The target is a heme oxygenase from Pseudoalteromonas, or possibly one domain of it. The site is mostly helical, with neighboring loops, and the binder is a nanobody.

Target sequence: MDMETIKENTLTAQFKAETTSIHDGLDKAIMTKRPFSSIERYALFLQVQLAFHITVAPLYHDKRFQDCIAGLAGMQRLDAVYDDLCDLSFKQQADEILKQYADKRTFSFEQGLAWLYVVEGSNLGAEYLLKAAKRIDLSETFGARHLAPAEQGRGAAWQQFSNSINKIELDDLQRKNALIAAQQAFSFVRELVDKTFA

Starting nanobody: QVQLQESGGGLVQPGGSLRLSCAASGFTISNSTMSWVRQAPGEGREWVSSIYGRIGLMYYADSVKGRFTIARDNVKNTLYLLMDSLKSDDTAVYYCARIRSGNSFSASWGQGTQVTVSS

Backbone model:
């Protein structure tokens, strides 16, 4: 890479550049599982989502991130994923996922930023997932509420989040560690997919 | 119309206890994620505690863990913050807030209730 041609290299731009390949691989792996071919397969997808959301839930209530990201608590979707599983009569499975994954992980500052990037970035692609869910008779109020856009719109919500984390000053080592952690977050979700759909 | 009304603050000595209340109308608190947030003089807002709607999971800031308890009464549609072992650092205006999953904020921050801890 020609370092002299990089004038503005925001953290979110670096996250995207460093995770595009693993993100594309994850998307393909998910769709290979045919999560929208039946309610039962979609419930497996919801279990992956719930495991990821409960794993990152402490970050939404962590002072280090709340101080940097305005409105962070309002961005979380854990409750919506849980309610989606309950709608489909999978409450028992949801409760087991919460028990298995709650409070099992601690995050450094760089890891927490990276994992928040991954979970919040997933909301941009959720438009297509919501359309797929509607084809199996689900909606923003039944079975697919966690895929609904924020009231301000998906783009505006993402821009607000991006602007907040792009103001955070990281040294070179912290930036490197954050980029590695973002790849690890995608790998974690891929592991959940492989285990849940096995 | 969503409304939240905080009460129960007051003057208390260090080591004392208070129970804050947040009466909710226009929605059901058992189906919502609810938070307590405080603001000390000259400082920004500090998250204190949250309870996740139907899940019922509770989270606390490190500064209050073990001393404060978030709770709710679904019959009265009221959120509580039970504060024990109060310290001078707990002096602040306390606000409750409704948090909707992935959506904008509700109009939930009323006037707040003052807690003052001094000898």
């Amino acid at each position: 890479m020609d370092m002299e041609t990089i004038k503005e290299n925001t953290l979110t731009a670096q996250f995207k550049a460093e995770t595009t390949s693993i993100h594309d691989g994850l998307d393909k792996a998910i769709m290979t599982k045919r999560p929208f071919s039946s309610i039962e397969r979609y419930a497996l997808f919801l279990q992956v989502q719930l495991a990821f959301h409960i794993t990152v839930a402490p970050l939404y209530h962590d002072k280090r991130f709340q101080d940097c990201i305005a409105g962070l608590a309002g961005m979380q979707r854990l409750d919506a994923v849980y309610d989606d599983l309950c709608d489909l009569s999978f409450k028992q499975q949801a409760d087991e996922i919460l028990k298995q994954y709650a409070d099992k992980r601690t995050f450094s500052f760089e890891q927490g930023l990276a994992w928040l990037y991954v979970v919040e970035g997933s909301n941009l692609g959720a438009e297509y997932l919501l359309k797929a869910a509607k084809r199996i008779d689900l909606s923003e109020t039944f079975g697919a509420r966690h895929l609904a856009p924020a009231e301000q719109g998906r783009g505006a919500a993402w821009q607000q989040f991006s602007n907040s984390i792009n103001k955070i000053e990281l040294d070179d080592l912290q930036r490197k560690n954050a980029l590695i952690a973002a790849q690890q977050a995608f790998s974690f979700v891929r592991e959940l997919v492989d285990k849940t759909f096995a | 119309q969503v409304q939240l009304q905080e009460s129960g603050g007051g003057l208390v000595q260090p080591g004392g206890s208070l129970r804050l209340s947040c009466a909710a109308s226009g929605f059901t608190i058992s189906n919502s994620t609810m938070s307590w947030v405080r603001q000390a003089p000259g400082e920004g807002r500090e998250w204190v505690s949250s309870i996740y709607g139907r899940i019922g999971l509770m989270y606390y800031a490190d500064s209050v863990k073990g001393r404060f308890t978030i709770a709710r009464d679904n019959v009265k549609n009221t959120l509580y913050l039970l504060m024990d072992s109060l310290k001078s650092d707990d002096t602040a205006v306390y606000y409750c807030a409704r948090i909707r999953s992935g959506n904008s904020f509700s109009a939930s921050w009323g006037q707040g209730t003052q807690v003052t801890v001094s000898s």

The site includes target His61, Leu78, Asp79 and Tyr82 in helices, and Gln76 and Glu151 in loops. Numbering runs sequentially along each chain rather than by an antibody scheme. Every structure and outcome here reflects a computed view of the interface, not a laboratory measurement. Each variant makes one swap in the incumbent, the best design so far.

## Variant 1: position 104

Q: Is serine 104 to lysine, in CDR3, a predicted binding upgrade over the starting design?

A: No, it is a large predicted downgrade. Ser104 has no stable target contact, and the lysine only grazes target Gly74. Next door, binder Asn103 loses its hydrogen bond to the backbone of target Glu151, suggesting that the long, charged side chain unsettles the loop.

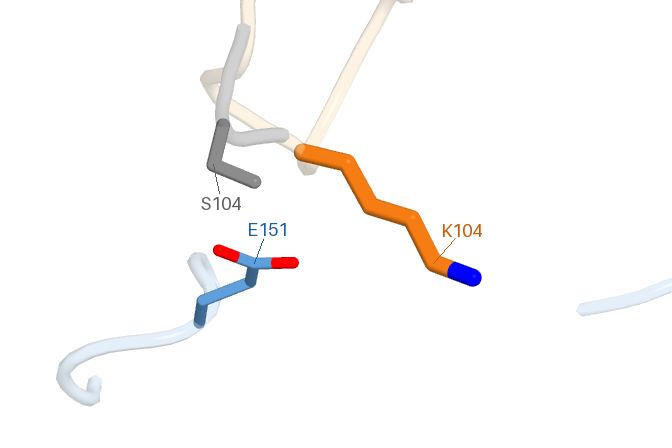
Serine 104 to lysine near target Glu151, with the old binder overlaid on the new pose, the old side chain gray, the new orange and the target blue. Here and below, any dashes link polar atoms that lie close in one sampled model; the description keeps to bonds found in a majority of the models.

## Variant 2: position 57

Q: Is it correct to expect leucine 57 to alanine, in CDR2, to outperform the incumbent?

A: Incorrect; it is predicted to underperform. Leu57 brushes target Ile54 and Leu78, whereas alanine keeps neither contact. Binder Tyr52 gains a hydrogen bond, but Ile99 and Asn103 lose their hold on target Gly74 and Glu151. The leucine may help seat the whole binder.

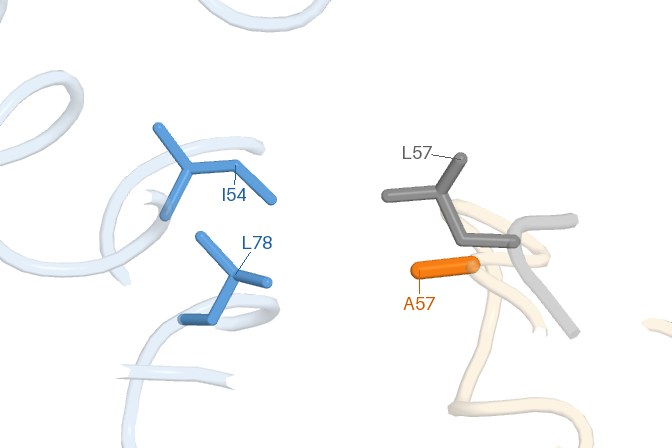
Leucine 57 to alanine, with target Ile54 and Leu78.

## Variant 3: position 31

Q: Might asparagine 31 to histidine, in CDR1, be expected to weaken binding?

A: No; predicted binding is similar. Neither side chain settles against the target, which probably explains the indifference. The incumbent stays.

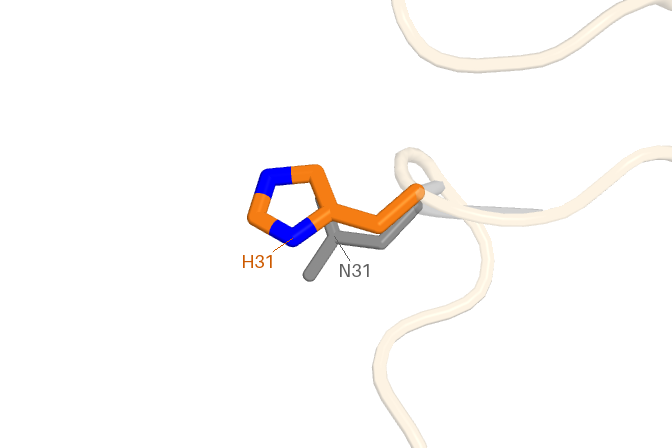
Asparagine 31 to histidine, with no target residue near enough to show.

## Variant 4: position 33

Q: Is threonine 33 to valine, in CDR1, an upgrade over the incumbent?

A: Yes, it is a predicted upgrade, and Val33 carries forward. Both residues only skim target Asp79, while binder Ser106 gains a hydrogen bond to target Glu151. Trading a hydroxyl for a methyl may adjust how the loops sit, though the local contacts do not explain the gain.

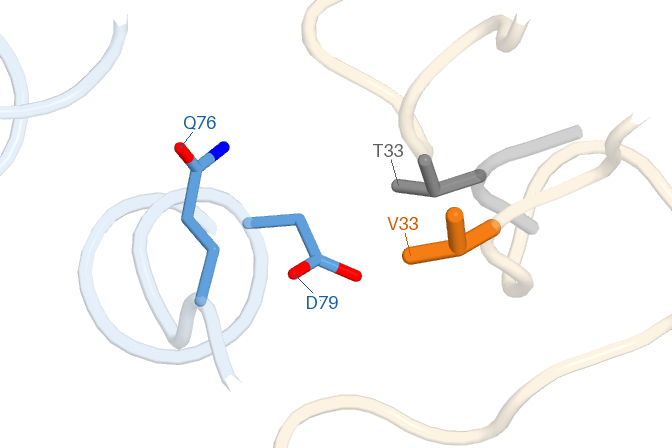
Threonine 33 to valine, with target Gln76 and Asp79.

## Variant 5: position 100

Q: Is it correct to say that arginine 100 to proline, in CDR3, outperforms the incumbent?

A: Correct; it is predicted to bind better and becomes the incumbent. Arginine's salt bridge with target Glu151 gives way to a faint contact with target Gly74. Binder Val33 and Tyr52 gain packing against target Asp79 and Leu78, although other contacts go, including binder Arg54's salt bridge with target Asp83. Proline restricts the backbone, which may hold the loop in a useful shape.

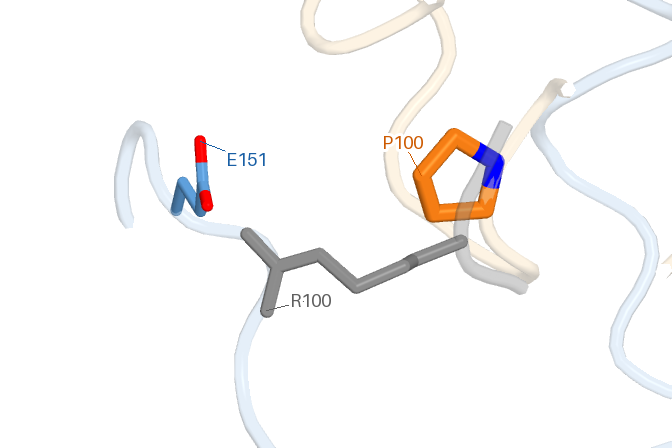
Arginine 100 to proline, with target Glu151.

## Variant 6: position 102

Q: Might glycine 102 to methionine, in CDR3, be expected to weaken binding?

A: Yes, much poorer binding is expected. Gly102 forms backbone-to-backbone hydrogen bonds with target Gly74 and Gln76. Methionine lies against target Arg77, Ala80 and Arg145 but loses the Gln76 bond. Making room for a side chain seems to spoil the close backbone fit.

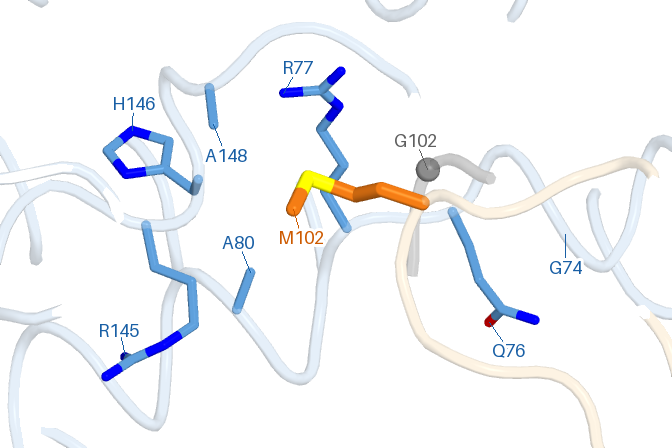
Glycine 102 to methionine, with target Gly74, Gln76, Arg77, Ala80 and Arg145.

## Variant 7: position 102

Q: Is glycine 102 to phenylalanine an upgrade over the incumbent?

A: No, the prediction is a steep downgrade. The ring rests on target Ala80, but both of glycine's backbone bonds disappear, as does binder Ser101's hydrogen bond to target Asp79. The rigid bulk probably pushes the loop out of place.

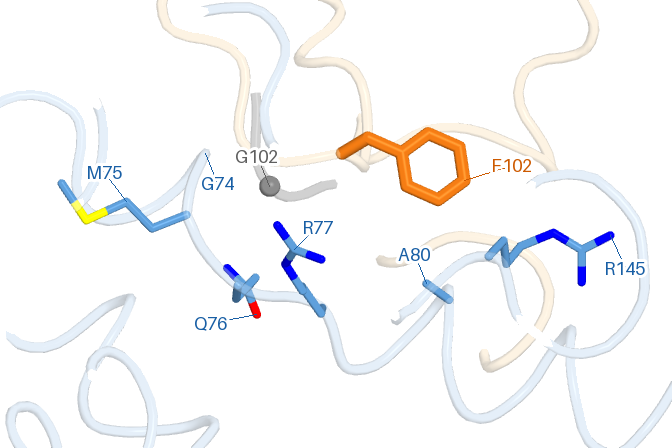
Glycine 102 to phenylalanine, with target Gly74, Gln76, Arg77 and Ala80.

## Variant 8: position 55

Q: Is it correct to expect isoleucine 55 to tryptophan, in CDR2, to outperform the incumbent?

A: Incorrect; it is predicted to underperform badly. Ile55 nestles among target Leu78, Asp79, Tyr82 and Leu98. The tryptophan variant cannot be placed reliably, so its contacts are uncertain. The double ring may be too large for this mostly hydrophobic patch.

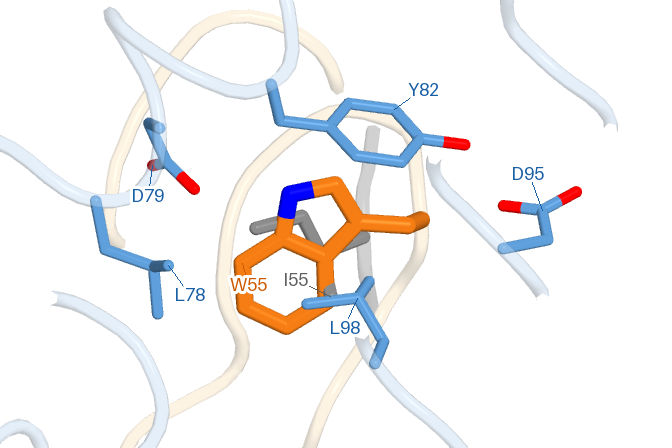
Isoleucine 55 to tryptophan, with target Leu78, Asp79, Tyr82, Asp95 and Leu98.

## Variant 9: position 55

Q: Might isoleucine 55 to tyrosine be expected to give poorer binding?

A: Yes, far poorer binding is expected. Tyrosine leaves target Leu78, Asp79 and Leu98 to lie along Tyr82, Asp83, Cys86 and Asp87, hydrogen bonding to the last. The binder shifts, losing packing at target His61 and Gln66. The new bond apparently cannot replace isoleucine's compact fit.

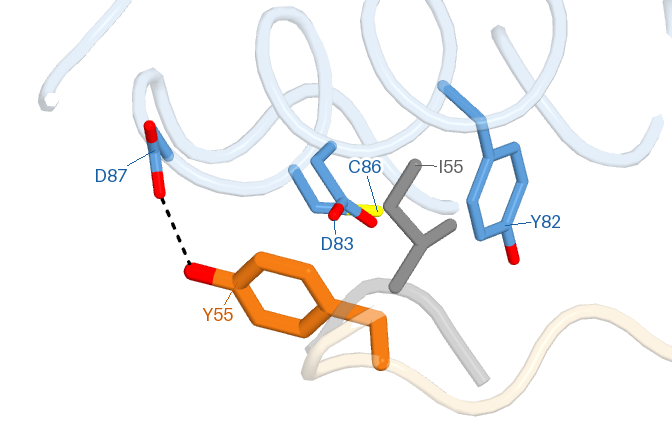
Isoleucine 55 to tyrosine, with the old binder overlaid on the new pose beside target Tyr82, Asp83, Cys86 and Asp87.

## Variant 10: position 54

Q: Is arginine 54 to asparagine, in CDR2, an upgrade over the incumbent?

A: No, it is a predicted sideways move, and Arg54 stays. Arginine leans on target Tyr82 and Cys86. Asparagine keeps Tyr82 and trades Cys86 for a hydrogen bond to target Asp83, seemingly an even exchange.

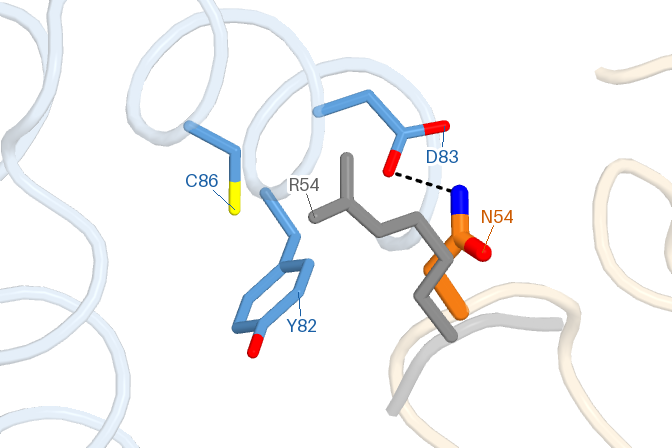
Arginine 54 to asparagine, with target Tyr82, Asp83 and Cys86.

## Variant 11: position 59

Q: Is it correct to say that tyrosine 59 to valine, in the framework, outperforms the incumbent?

A: Incorrect; its modelled binding is worse. Both side chains meet target His61, but a flat aromatic ring may cover the histidine better than a short, branched group. Binder Ser104 also loses its hydrogen bond to the backbone of target Gly71, though CDR2 gains polar contacts.

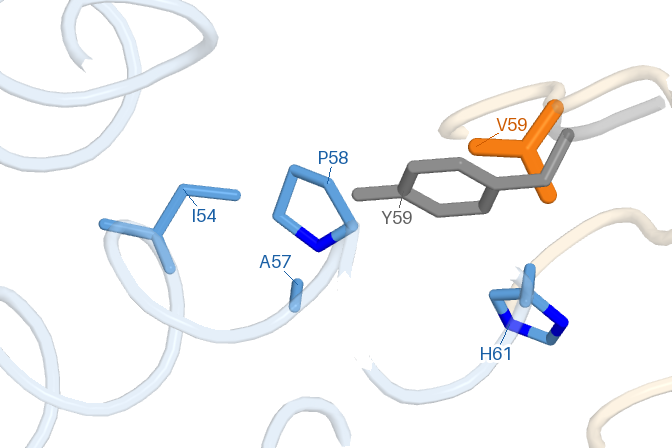
Tyrosine 59 to valine, with target Ile54, Ala57, Pro58 and His61.

## Variant 12: position 102

Q: Might glycine 102 to glutamine be expected to weaken binding?

A: Yes, much weaker binding is predicted. Glutamine keeps the backbone bond with target Gly74, contacts target Arg77 and bonds to the backbone of target Arg145. Yet the pairing with target Gln76 is lost, along with hydrogen bonds from binder Ser101, Asn103 and Ser104. Even a flexible, polar side chain appears to crowd this spot.

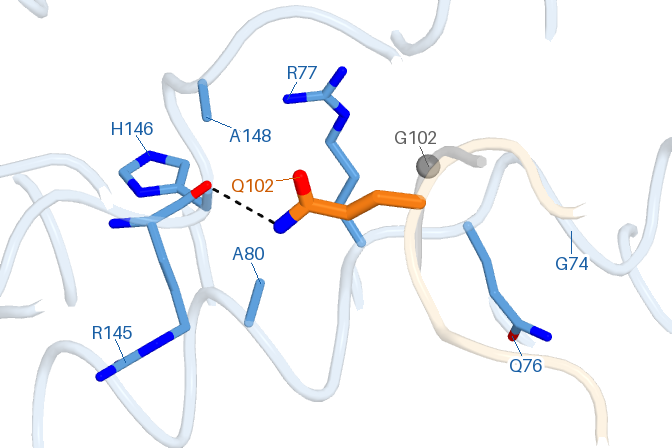
Glycine 102 to glutamine, with target Gly74, Gln76, Arg77 and Arg145.

## Variant 13: position 105

Q: Is phenylalanine 105 to glycine, in CDR3, an upgrade over the incumbent?

A: Yes, it is a computed upgrade, and Gly105 is kept. The ring's contact with target Gln160 goes, and glycine merely brushes target Glu151. Binder Ser104 lets go of target Gly71, but binder Asn103 now sits against target Gly74 and uses its own backbone to bond with that of Glu151. Glycine's flexibility may allow this rearrangement.

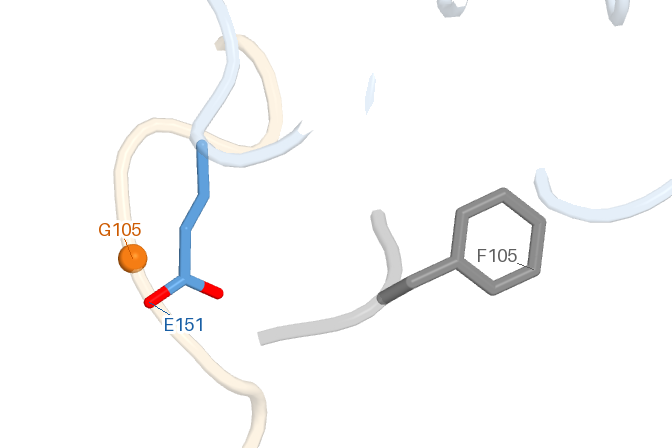
Phenylalanine 105 to glycine, with the old binder overlaid on the new pose near target Glu151.

## Variant 14: position 57

Q: Is it correct to expect leucine 57 to tyrosine to outperform the incumbent?

A: Incorrect; it is expected to underperform. Leucine's light touch on target Ile54 and Leu78 becomes firmer packing against target Ile54 and Ala102, but binder Ile55 loses contact with target Asp79. The larger ring may disturb its neighbor's fit.

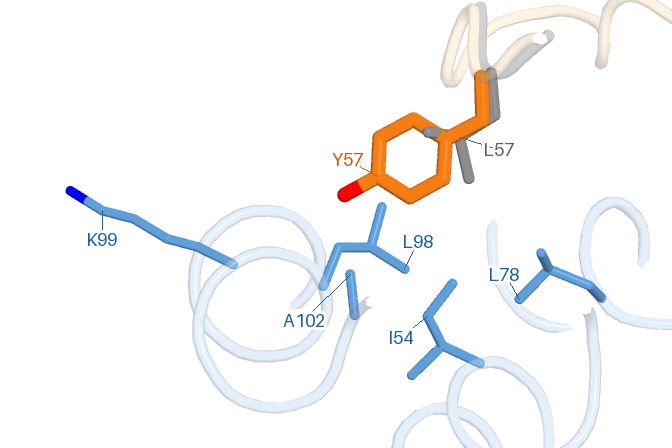
Leucine 57 to tyrosine, with target Ile54, Leu78, Leu98, Lys99 and Ala102.

## Variant 15: position 54

Q: Might arginine 54 to asparagine be expected to weaken binding now that the binder carries Gly105?

A: No; predicted binding is similar, and the incumbent stays. Here arginine has a salt bridge with target Asp83 as well as contacts with target Tyr82 and Cys86. Asparagine keeps Tyr82 and hydrogen bonds to Asp83, which suggests that the positive charge is dispensable.

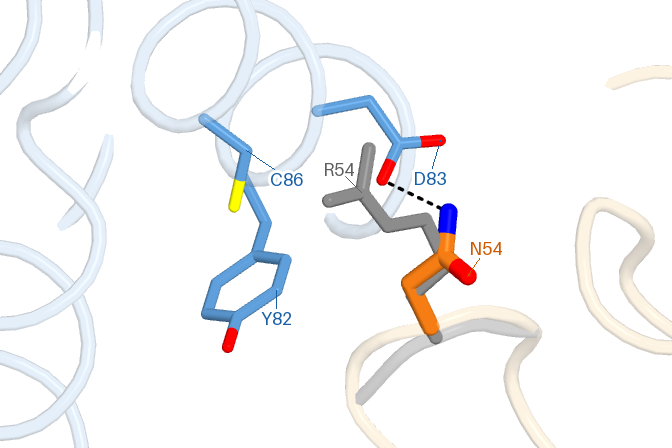
Arginine 54 to asparagine, beside target Tyr82, Asp83 and Cys86.

## Variant 16: position 100

Q: Is proline 100 to histidine an upgrade over the incumbent?

A: No, it is a predicted downgrade. Both residues only graze target Gly74. However, binder Asn103 trades its backbone pairing with target Glu151 for side-chain contacts, and binder Ser106 loses a hydrogen bond to that glutamate. This fits the idea that proline helps by shaping the loop.

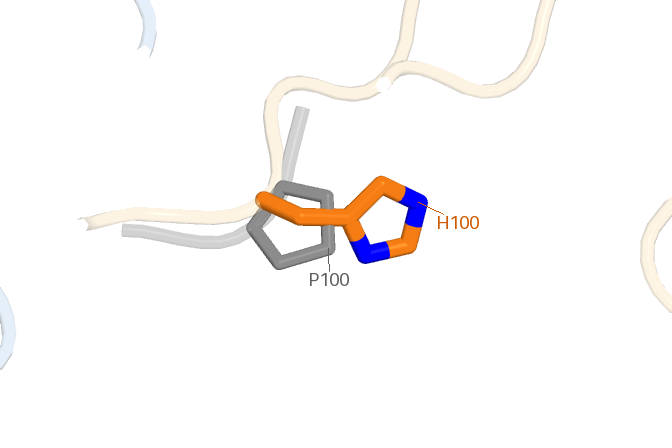
Proline 100 to histidine, with no target residue near enough to show.

## What the predictions favor

The best design is variant 13, which combines threonine 33 to valine, arginine 100 to proline and phenylalanine 105 to glycine. It is predicted to bind far better than the start, and its interface is modelled with confidence.

Final nanobody: QVQLQESGGGLVQPGGSLRLSCAASGFTISNSVMSWVRQAPGEGREWVSSIYGRIGLMYYADSVKGRFTIARDNVKNTLYLLMDSLKSDDTAVYYCARIPSGNSGSASWGQGTQVTVSS

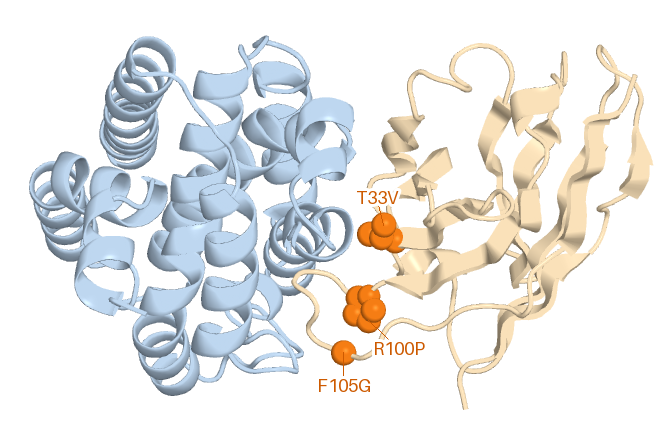
The final complex, with the target pale blue, the binder pale orange and side chains that differ from the start as orange spheres.

In CDR3, the predictions favor a close backbone fit. Binder Gly102 pairs with target Gly74 and Gln76, flanked by small polar residues: Ser101 bonds to target Gln76 and Asp79, while Asn103 and Ser106 hold target Glu151. Proline at 100 and glycine at 105 seem to support this shape while scarcely touching the target.

Along the helices, they favor compact hydrophobic side chains: binder Ile55 against target Leu78, Tyr82 and Leu98, Val33 against target Asp79, and a medium-sized leucine at 57. The binder's aromatic Trp47, Tyr52 and Tyr59 gather around target His61. Binder position 54 accepts arginine or asparagine beside target Tyr82 and Asp83.

The predictions argue most strongly against adding a side chain at binder position 102, a large aromatic ring at 55 or lysine at 104. They also disfavor alanine or tyrosine at 57, valine at 59 and histidine at 100.